Nanobody design against a Mannheimia SH3 domain-containing protein

Target sequence: MKLKITVDHKGEGAFPLFKQGSKIHLGKECDRYPNWFSCEIAGYTTYVPRHFVAQGKLLCDYNPTELAVKKDEIVNLIELCYGWAIVERDKDVGWLPCDILISNI

Starting nanobody sequence: QVQLQESGGGLVQAGGSLRLSCAASGSNIIIGDVTWYRQAPGKQREWVATMFLSGRIGYASSVEGRFTLSRDNAKNTVYLQMNSLKPEDTAVYYCNLQTIDDSYWGQGTQVTVSS

Predicted complex (target, then binder):
């Protein structure tokens, strides 16, 4: 599915790939994005969707890095996750909030 | 328009089983994430389980090992199989479909687990 960017997004964070089974400590649930939790993992502070974690461990590989994009760019949808999307632009993969995305007819 | 209809709720004794259904009309259920939530009277809504667009599934720790999500694409339906039910599972269960553009909710189905 192709999506169009509605506003520039600078992208935040540069995170490594966190491996399945990594120890992770959950903090508070995000007020703006339900089901996203603050967390600490491998010395980083970031956010994680609740379904990626059980019993203090990651259930899958996870890279929370956001993609930098400009208005009117086209990206391919990979996955939805509680108001965020994993998208692909050429070889680049990253997270974007659904708030800045629309379906591209 | 997209509509979701939950069904399969009812009264069951502790240790019993129920299967909930979330049937979609007006759109394919595979265009987004399908989530089950539950809410008991006087309590906040609780996340139960999600089937993601990729087909990956996540469960709340309180239900993992007892509840199972599945999907029948031909029937445009997601199922929640609930085994080893406990009185604390008593709630109204809601189905949600989250797409890029919109969020759709069903009316809810009551599950009551007696001791």

The site on the target includes a helical turn made of R50, H51 and F52, with loop residues L59 and C60 nearby. It also takes in a strand running from L77 to C81, the loop that follows at Y82 and G83, and strand residues L3 and L101. Much of this surface is hydrophobic or aromatic, with charges at R50 and E79.

All structures and outcomes here are a model's predictions, and none is a laboratory measurement. Residues are numbered sequentially along each chain, not by an antibody scheme. Each trial is built on and compared with the template, the best design so far. The first template is the starting nanobody, which the model cannot place on the target with confidence.

The first trial is D33G, which removes an acidic side chain from the binder's CDR1. With the template's pose uncertain, D33 has no known contacts. Predicted binding is weakened relative to the template, and the change is dropped. The variant has no reliable pose either, so contacts cannot explain the loss.

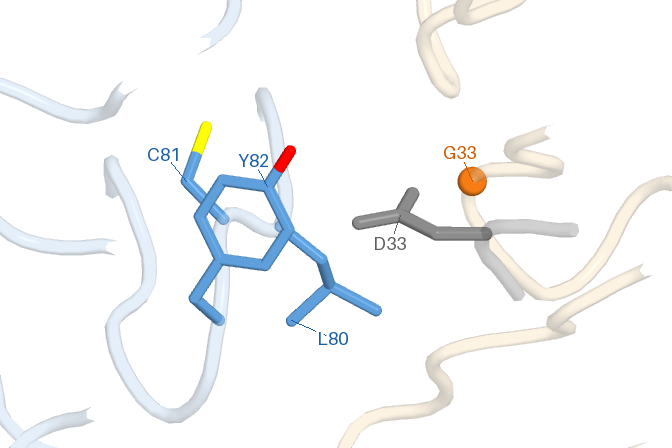
D33G near target L80, C81 and Y82, with the old side chain in gray, the new one in orange and target residues in blue. These views use one predicted model apiece and draw its polar contacts as dashes; a bond that most other predictions lack is treated as absent in the text.

D33W replaces the same aspartate with a large aromatic ring. It is predicted to hurt binding and is not kept. The pose remains uncertain, and all that can be said is that neither the smallest nor the largest residue suits this position in the starting design.

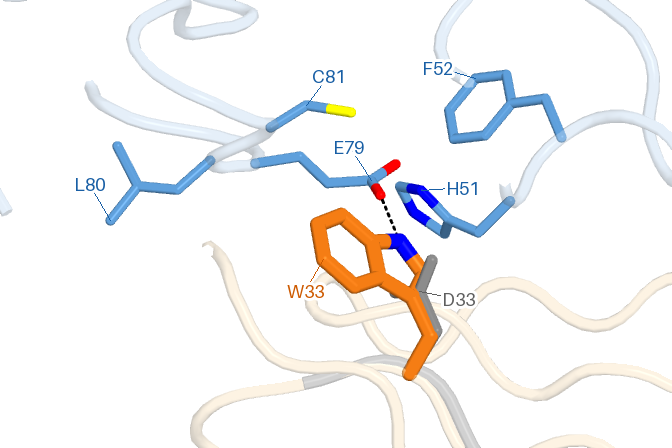
D33W near target H51, F52, E79, L80 and C81, with the old binder laid onto the new pose.

L53I moves the branch point of a hydrophobic side chain in the binder's CDR2, again with no dependable contacts to start from. The variant shows essentially unchanged predicted binding, so the template stays. There is still no settled pose, and the two isomers may simply be too alike to matter here.

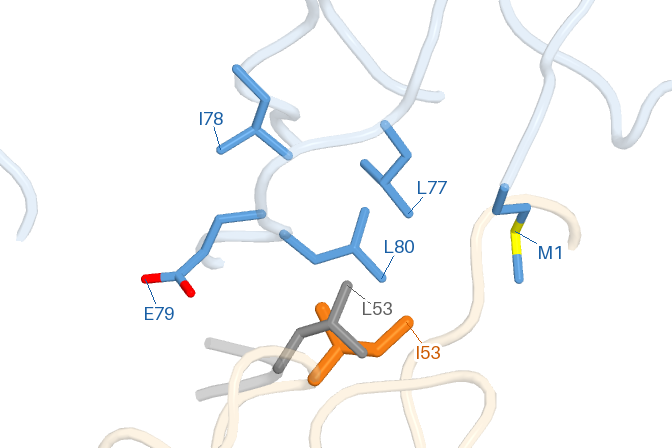
L53I near target M1, L77, I78, E79 and L80.

T35K puts a long, positively charged side chain in place of a small polar one in CDR1. What binder T35 touches is unknown. By the model's reckoning, the variant is a weaker binder than the template, and it is set aside. No trustworthy pose emerges to show why.

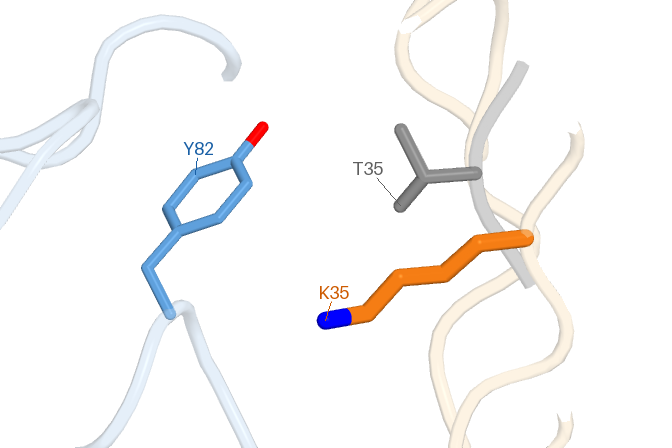
T35K near target Y82.

L53K brings a positive charge to binder L53, whose contacts are still undefined. The computed call is weakened binding, and leucine stays. The variant also lacks a reliable pose. Since isoleucine is tolerated and lysine is not, the position may prefer a hydrophobic side chain.

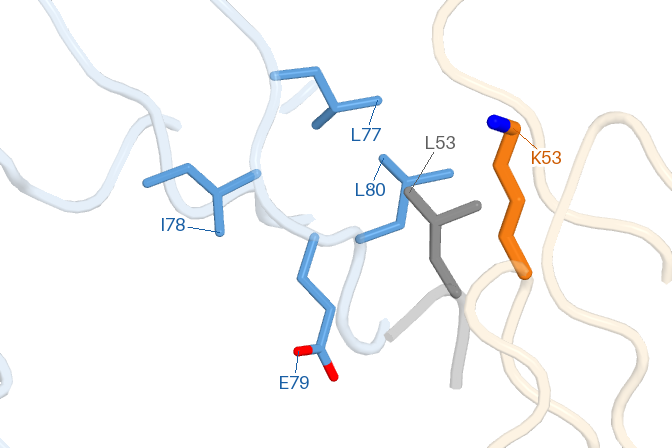
L53K near target L77, I78, E79 and L80.

F52L exchanges an aromatic ring in the binder's CDR2, with no established partners, for a smaller aliphatic group. It is predicted to help binding greatly and becomes the template. The model now places the nanobody with confidence, with binder L52 resting against target H51, C81 and Y82. Leucine probably fits among these residues where a rigid ring cannot, though there is no earlier pose to compare with.

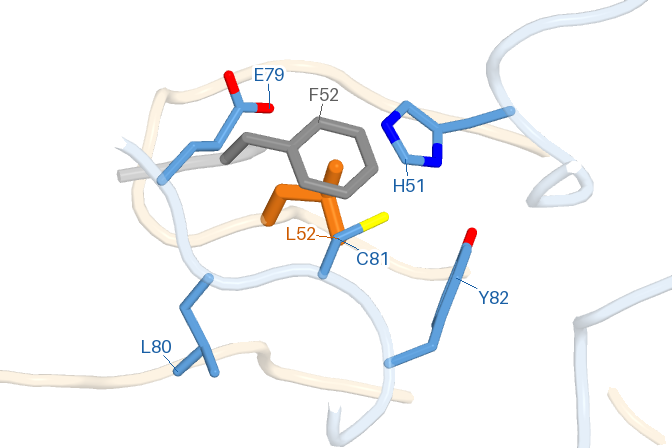
Binder change F52L beside target H51, E79, L80, C81 and Y82.

T50I changes a CDR2 threonine that lies against target Y82. The variant shows better predicted binding and is carried forward. Binder I50 keeps Y82 and also reaches target H51. Isoleucine is branched like threonine but larger and wholly nonpolar, which likely suits the two rings. The gain comes despite the loss of a hydrogen bond from binder D33 to the target Y82 backbone, and of packing by binder L52 on target C81 and binder I100 on target S103.

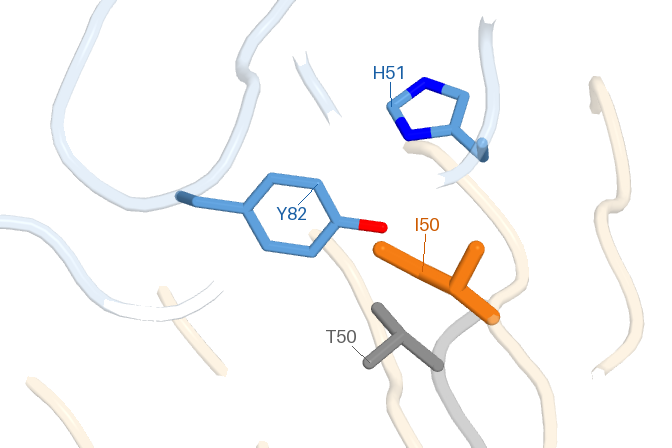
T50I beside target H51 and Y82.

D33T changes the CDR1 aspartate, which now sits against target L80. By the model's reckoning, the variant is about as good a binder as the template, which is retained. Binder T33 hydrogen bonds to the L80 backbone. The backbones of binder L53 and S54 gain hydrogen bonds to target E79, and binder Q98 gains one to the target Y82 backbone. However, binder R56 loses its salt bridge with E79, and binder I100 leaves target L77 and I102. The gains and losses appear to cancel.

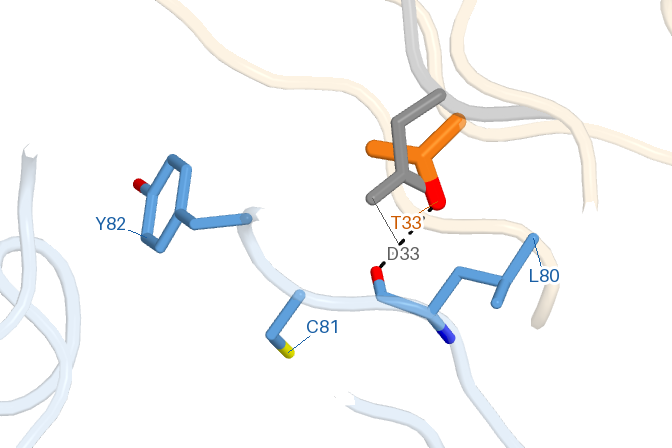
D33T beside target L80, C81 and Y82.

The next trial pairs G58F in CDR2 with Q98E in CDR3. In the template, binder G58 only grazes target H51, and binder Q98 only grazes target L80. Predicted binding is improved, and both changes join the template. Binder F58 now lies against target H51, F52, L59 and C60, while binder E98 makes only light contact with target L80 and G83. Binder S54 gains packing on target E79, binder I100 shifts from target L77 and I102 to C98, and binder Y37 loses a hydrogen bond to target N35. Covering a hydrophobic patch with a ring is a plausible source of the gain, but the trial does not separate the two changes.

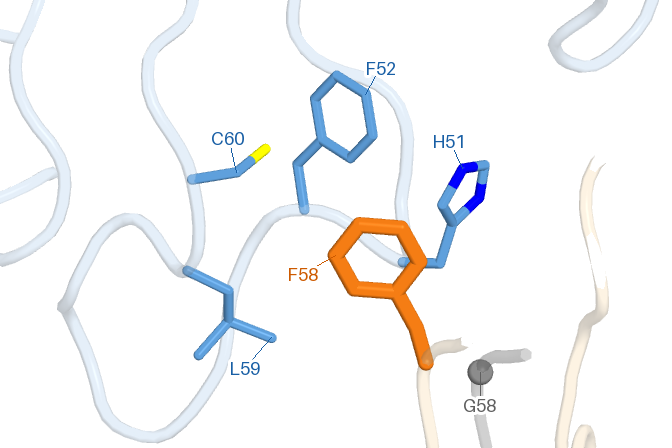
G58F beside target H51, F52, L59 and C60.

T99L alters a CDR3 residue that just brushes target L80. It is predicted to make little difference to binding and is not adopted. Leucine makes the same marginal contact, so the added hydrophobic surface probably has little to bury against.

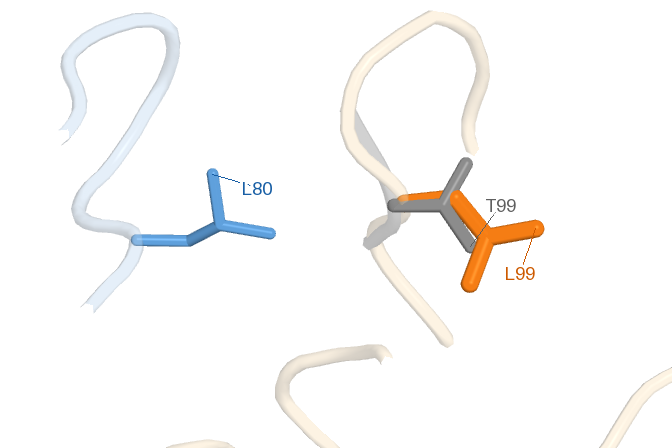
T99L near target L80.

F58I puts a branched aliphatic side chain in place of the binder ring that covers target H51, F52, L59 and C60. The variant shows far poorer predicted binding, and phenylalanine stays. Binder I58 keeps the rest of the patch but loses H51. Binder L52 also loses H51, binder L53 loses target L80, and framework W47 slides from target R50 to L59. New packing and a backbone hydrogen bond between binder S54 and target I78 do not compensate. Isoleucine's shape seems to fit poorly enough to shift the whole interface.

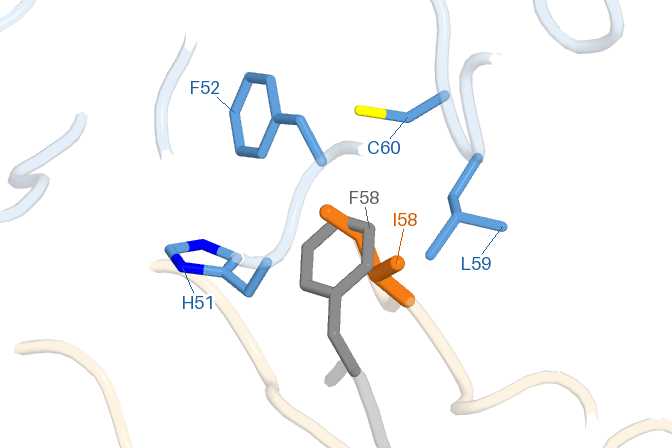
F58I beside target H51, F52, L59 and C60.

D33T and F58L are then tried together. Binder D33 rests on target L80, and F58 spans the same patch as before. By the model's reckoning, the variant roughly matches the template in binding, and neither change is taken up. T33 hydrogen bonds to the L80 backbone, while L58 holds target H51 and F52 but loses L59 and C60. Binder L52 gains target F52, the binder S54 backbone bonds to target E79, and binder E98 bonds to the target Y82 backbone, but the R56 salt bridge is lost. Keeping H51 may be why leucine fares better than isoleucine, although D33T clouds the comparison.

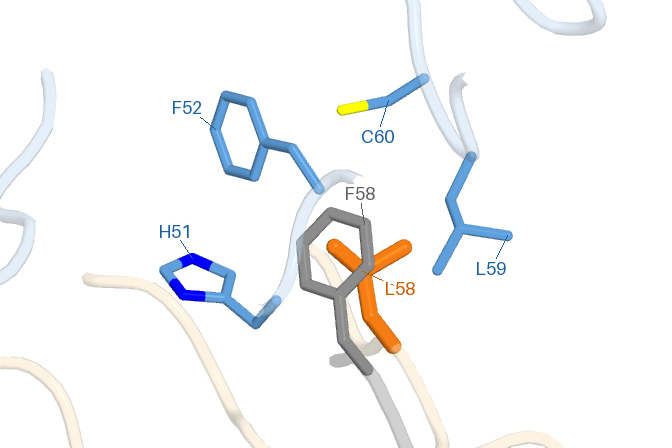
F58L beside target H51, F52, L59 and C60.

L52M lengthens the binder side chain that now touches target H51 and E79. The computed call is unchanged binding, so leucine remains. Methionine keeps those contacts and adds target F52 without a clear benefit. The position seems to accept either flexible, nonaromatic hydrophobic residue.

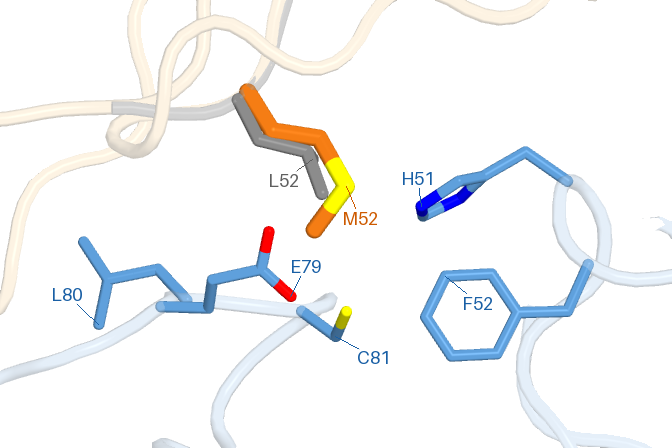
L52M beside target H51, F52, E79, L80 and C81.

L53W and S54Y place aromatic rings side by side in CDR2. Binder L53 lies along target L77, E79 and L80, and binder S54 both packs against and hydrogen bonds to E79. The pair is predicted to hurt binding badly and is discarded. The model can no longer place the nanobody with confidence. The rings may be too bulky for a loop that sits this close to the target strand, but either change could be responsible.

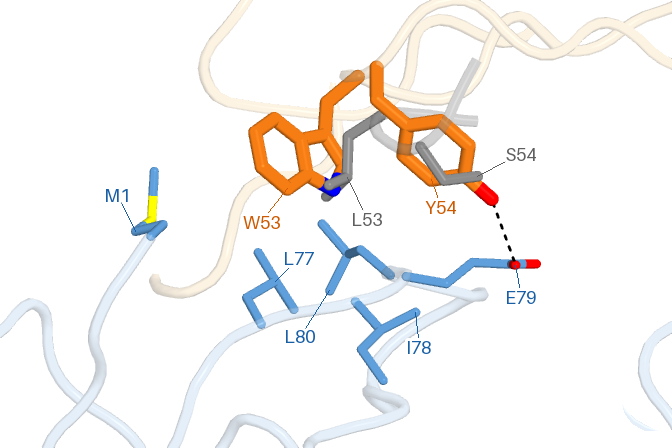
L53W and S54Y near target M1, L77, I78, E79 and L80.

D33T is tried alone on the template carrying F58 and E98, where binder D33 still touches target L80. The variant shows better predicted binding and becomes the template. T33 again hydrogen bonds to the L80 backbone. Binder E98 settles against target L80 and C81, and binder R56 gains target F52, while binder I100 loses target C98. Unlike a charged aspartate, threonine can donate a hydrogen bond, and it may also relieve repulsion from E98. This time the R56 salt bridge survives, which could explain why the earlier D33T trials were neutral. The comparison also suggests that F58L carries a cost that offsets D33T.

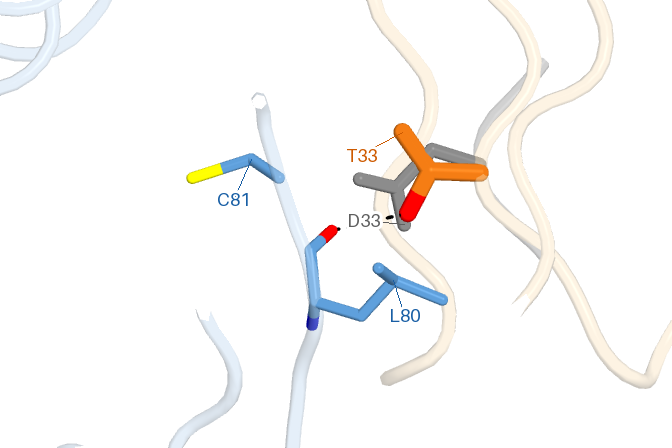
D33T beside target L80 and C81.

T33S and T99K are made together. Binder T33 hydrogen bonds to the target L80 backbone, and binder T99 has only a glancing contact with L80. By the model's reckoning, the variant binds about as well as the template, which is kept. Serine preserves the hydrogen bond, and lysine stays at the margin. Binder Y37 and W47 gain hydrogen bonds to target N35 and Y82 respectively, while binder R56 loses target F52. The result fits the idea that the hydroxyl is what matters at 33, though opposing effects of the two changes cannot be excluded.

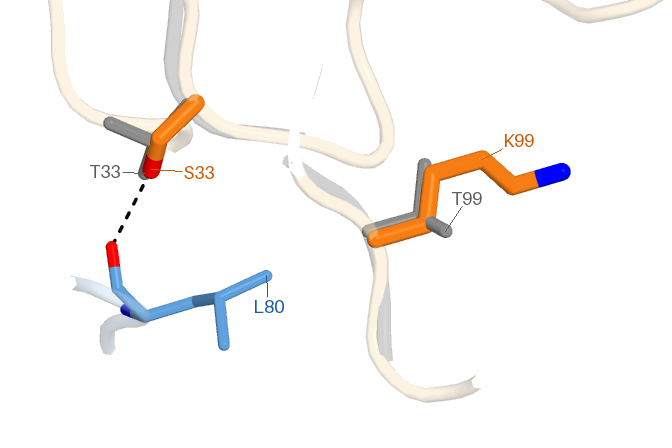
T33S and T99K near target L80.

The best design overall carries D33T, T50I, F52L, G58F and Q98E. It has a confidently modelled interface and is predicted to bind far better than the starting nanobody.

Final nanobody sequence: QVQLQESGGGLVQAGGSLRLSCAASGSNIIIGTVTWYRQAPGKQREWVAIMLLSGRIFYASSVEGRFTLSRDNAKNTVYLQMNSLKPEDTAVYYCNLETIDDSYWGQGTQVTVSS

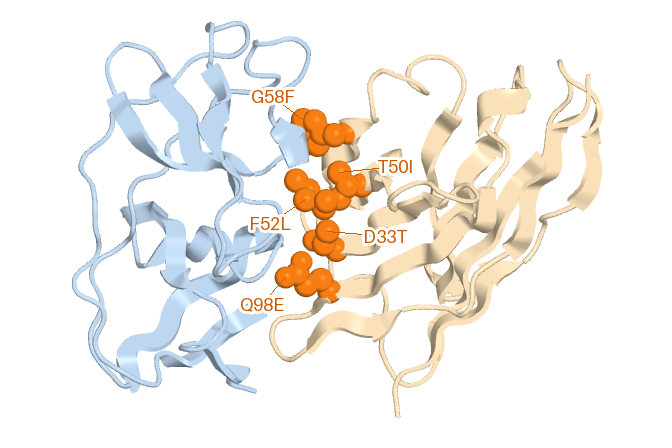
The final complex, with the target in pale blue, the binder in pale orange and the side chains that differ from the start as orange spheres.

The predictions favor a binder that surrounds target H51 with hydrophobic side chains. Leucine or methionine serves at binder position 52, isoleucine at 50 also covers target Y82, and phenylalanine at 58 extends over target F52, L59 and C60. Framework W47 adds packing on target R50 and H51, and CDR3 I100 covers target L3, L77 and L101, although neither was varied.

Along target residues 77 to 83, the predictions favor modest size and well-placed polar groups. A small hydroxyl residue at binder 33 bonds to the L80 backbone, L53 lies against L77 and E79, and S54 and R56 engage E79 through a hydrogen bond and a salt bridge. Binder E98 bonds to the backbone of Y82 and G83, though its own contribution was never isolated. Binder position 99 appears tolerant.

The predictions argue against phenylalanine at binder 52, isoleucine at 58, and large aromatics at 53 and 54 together. Glycine or tryptophan at 33 and lysine at 35 or 53 are also disfavored, but only on the evidence of designs without a reliable pose.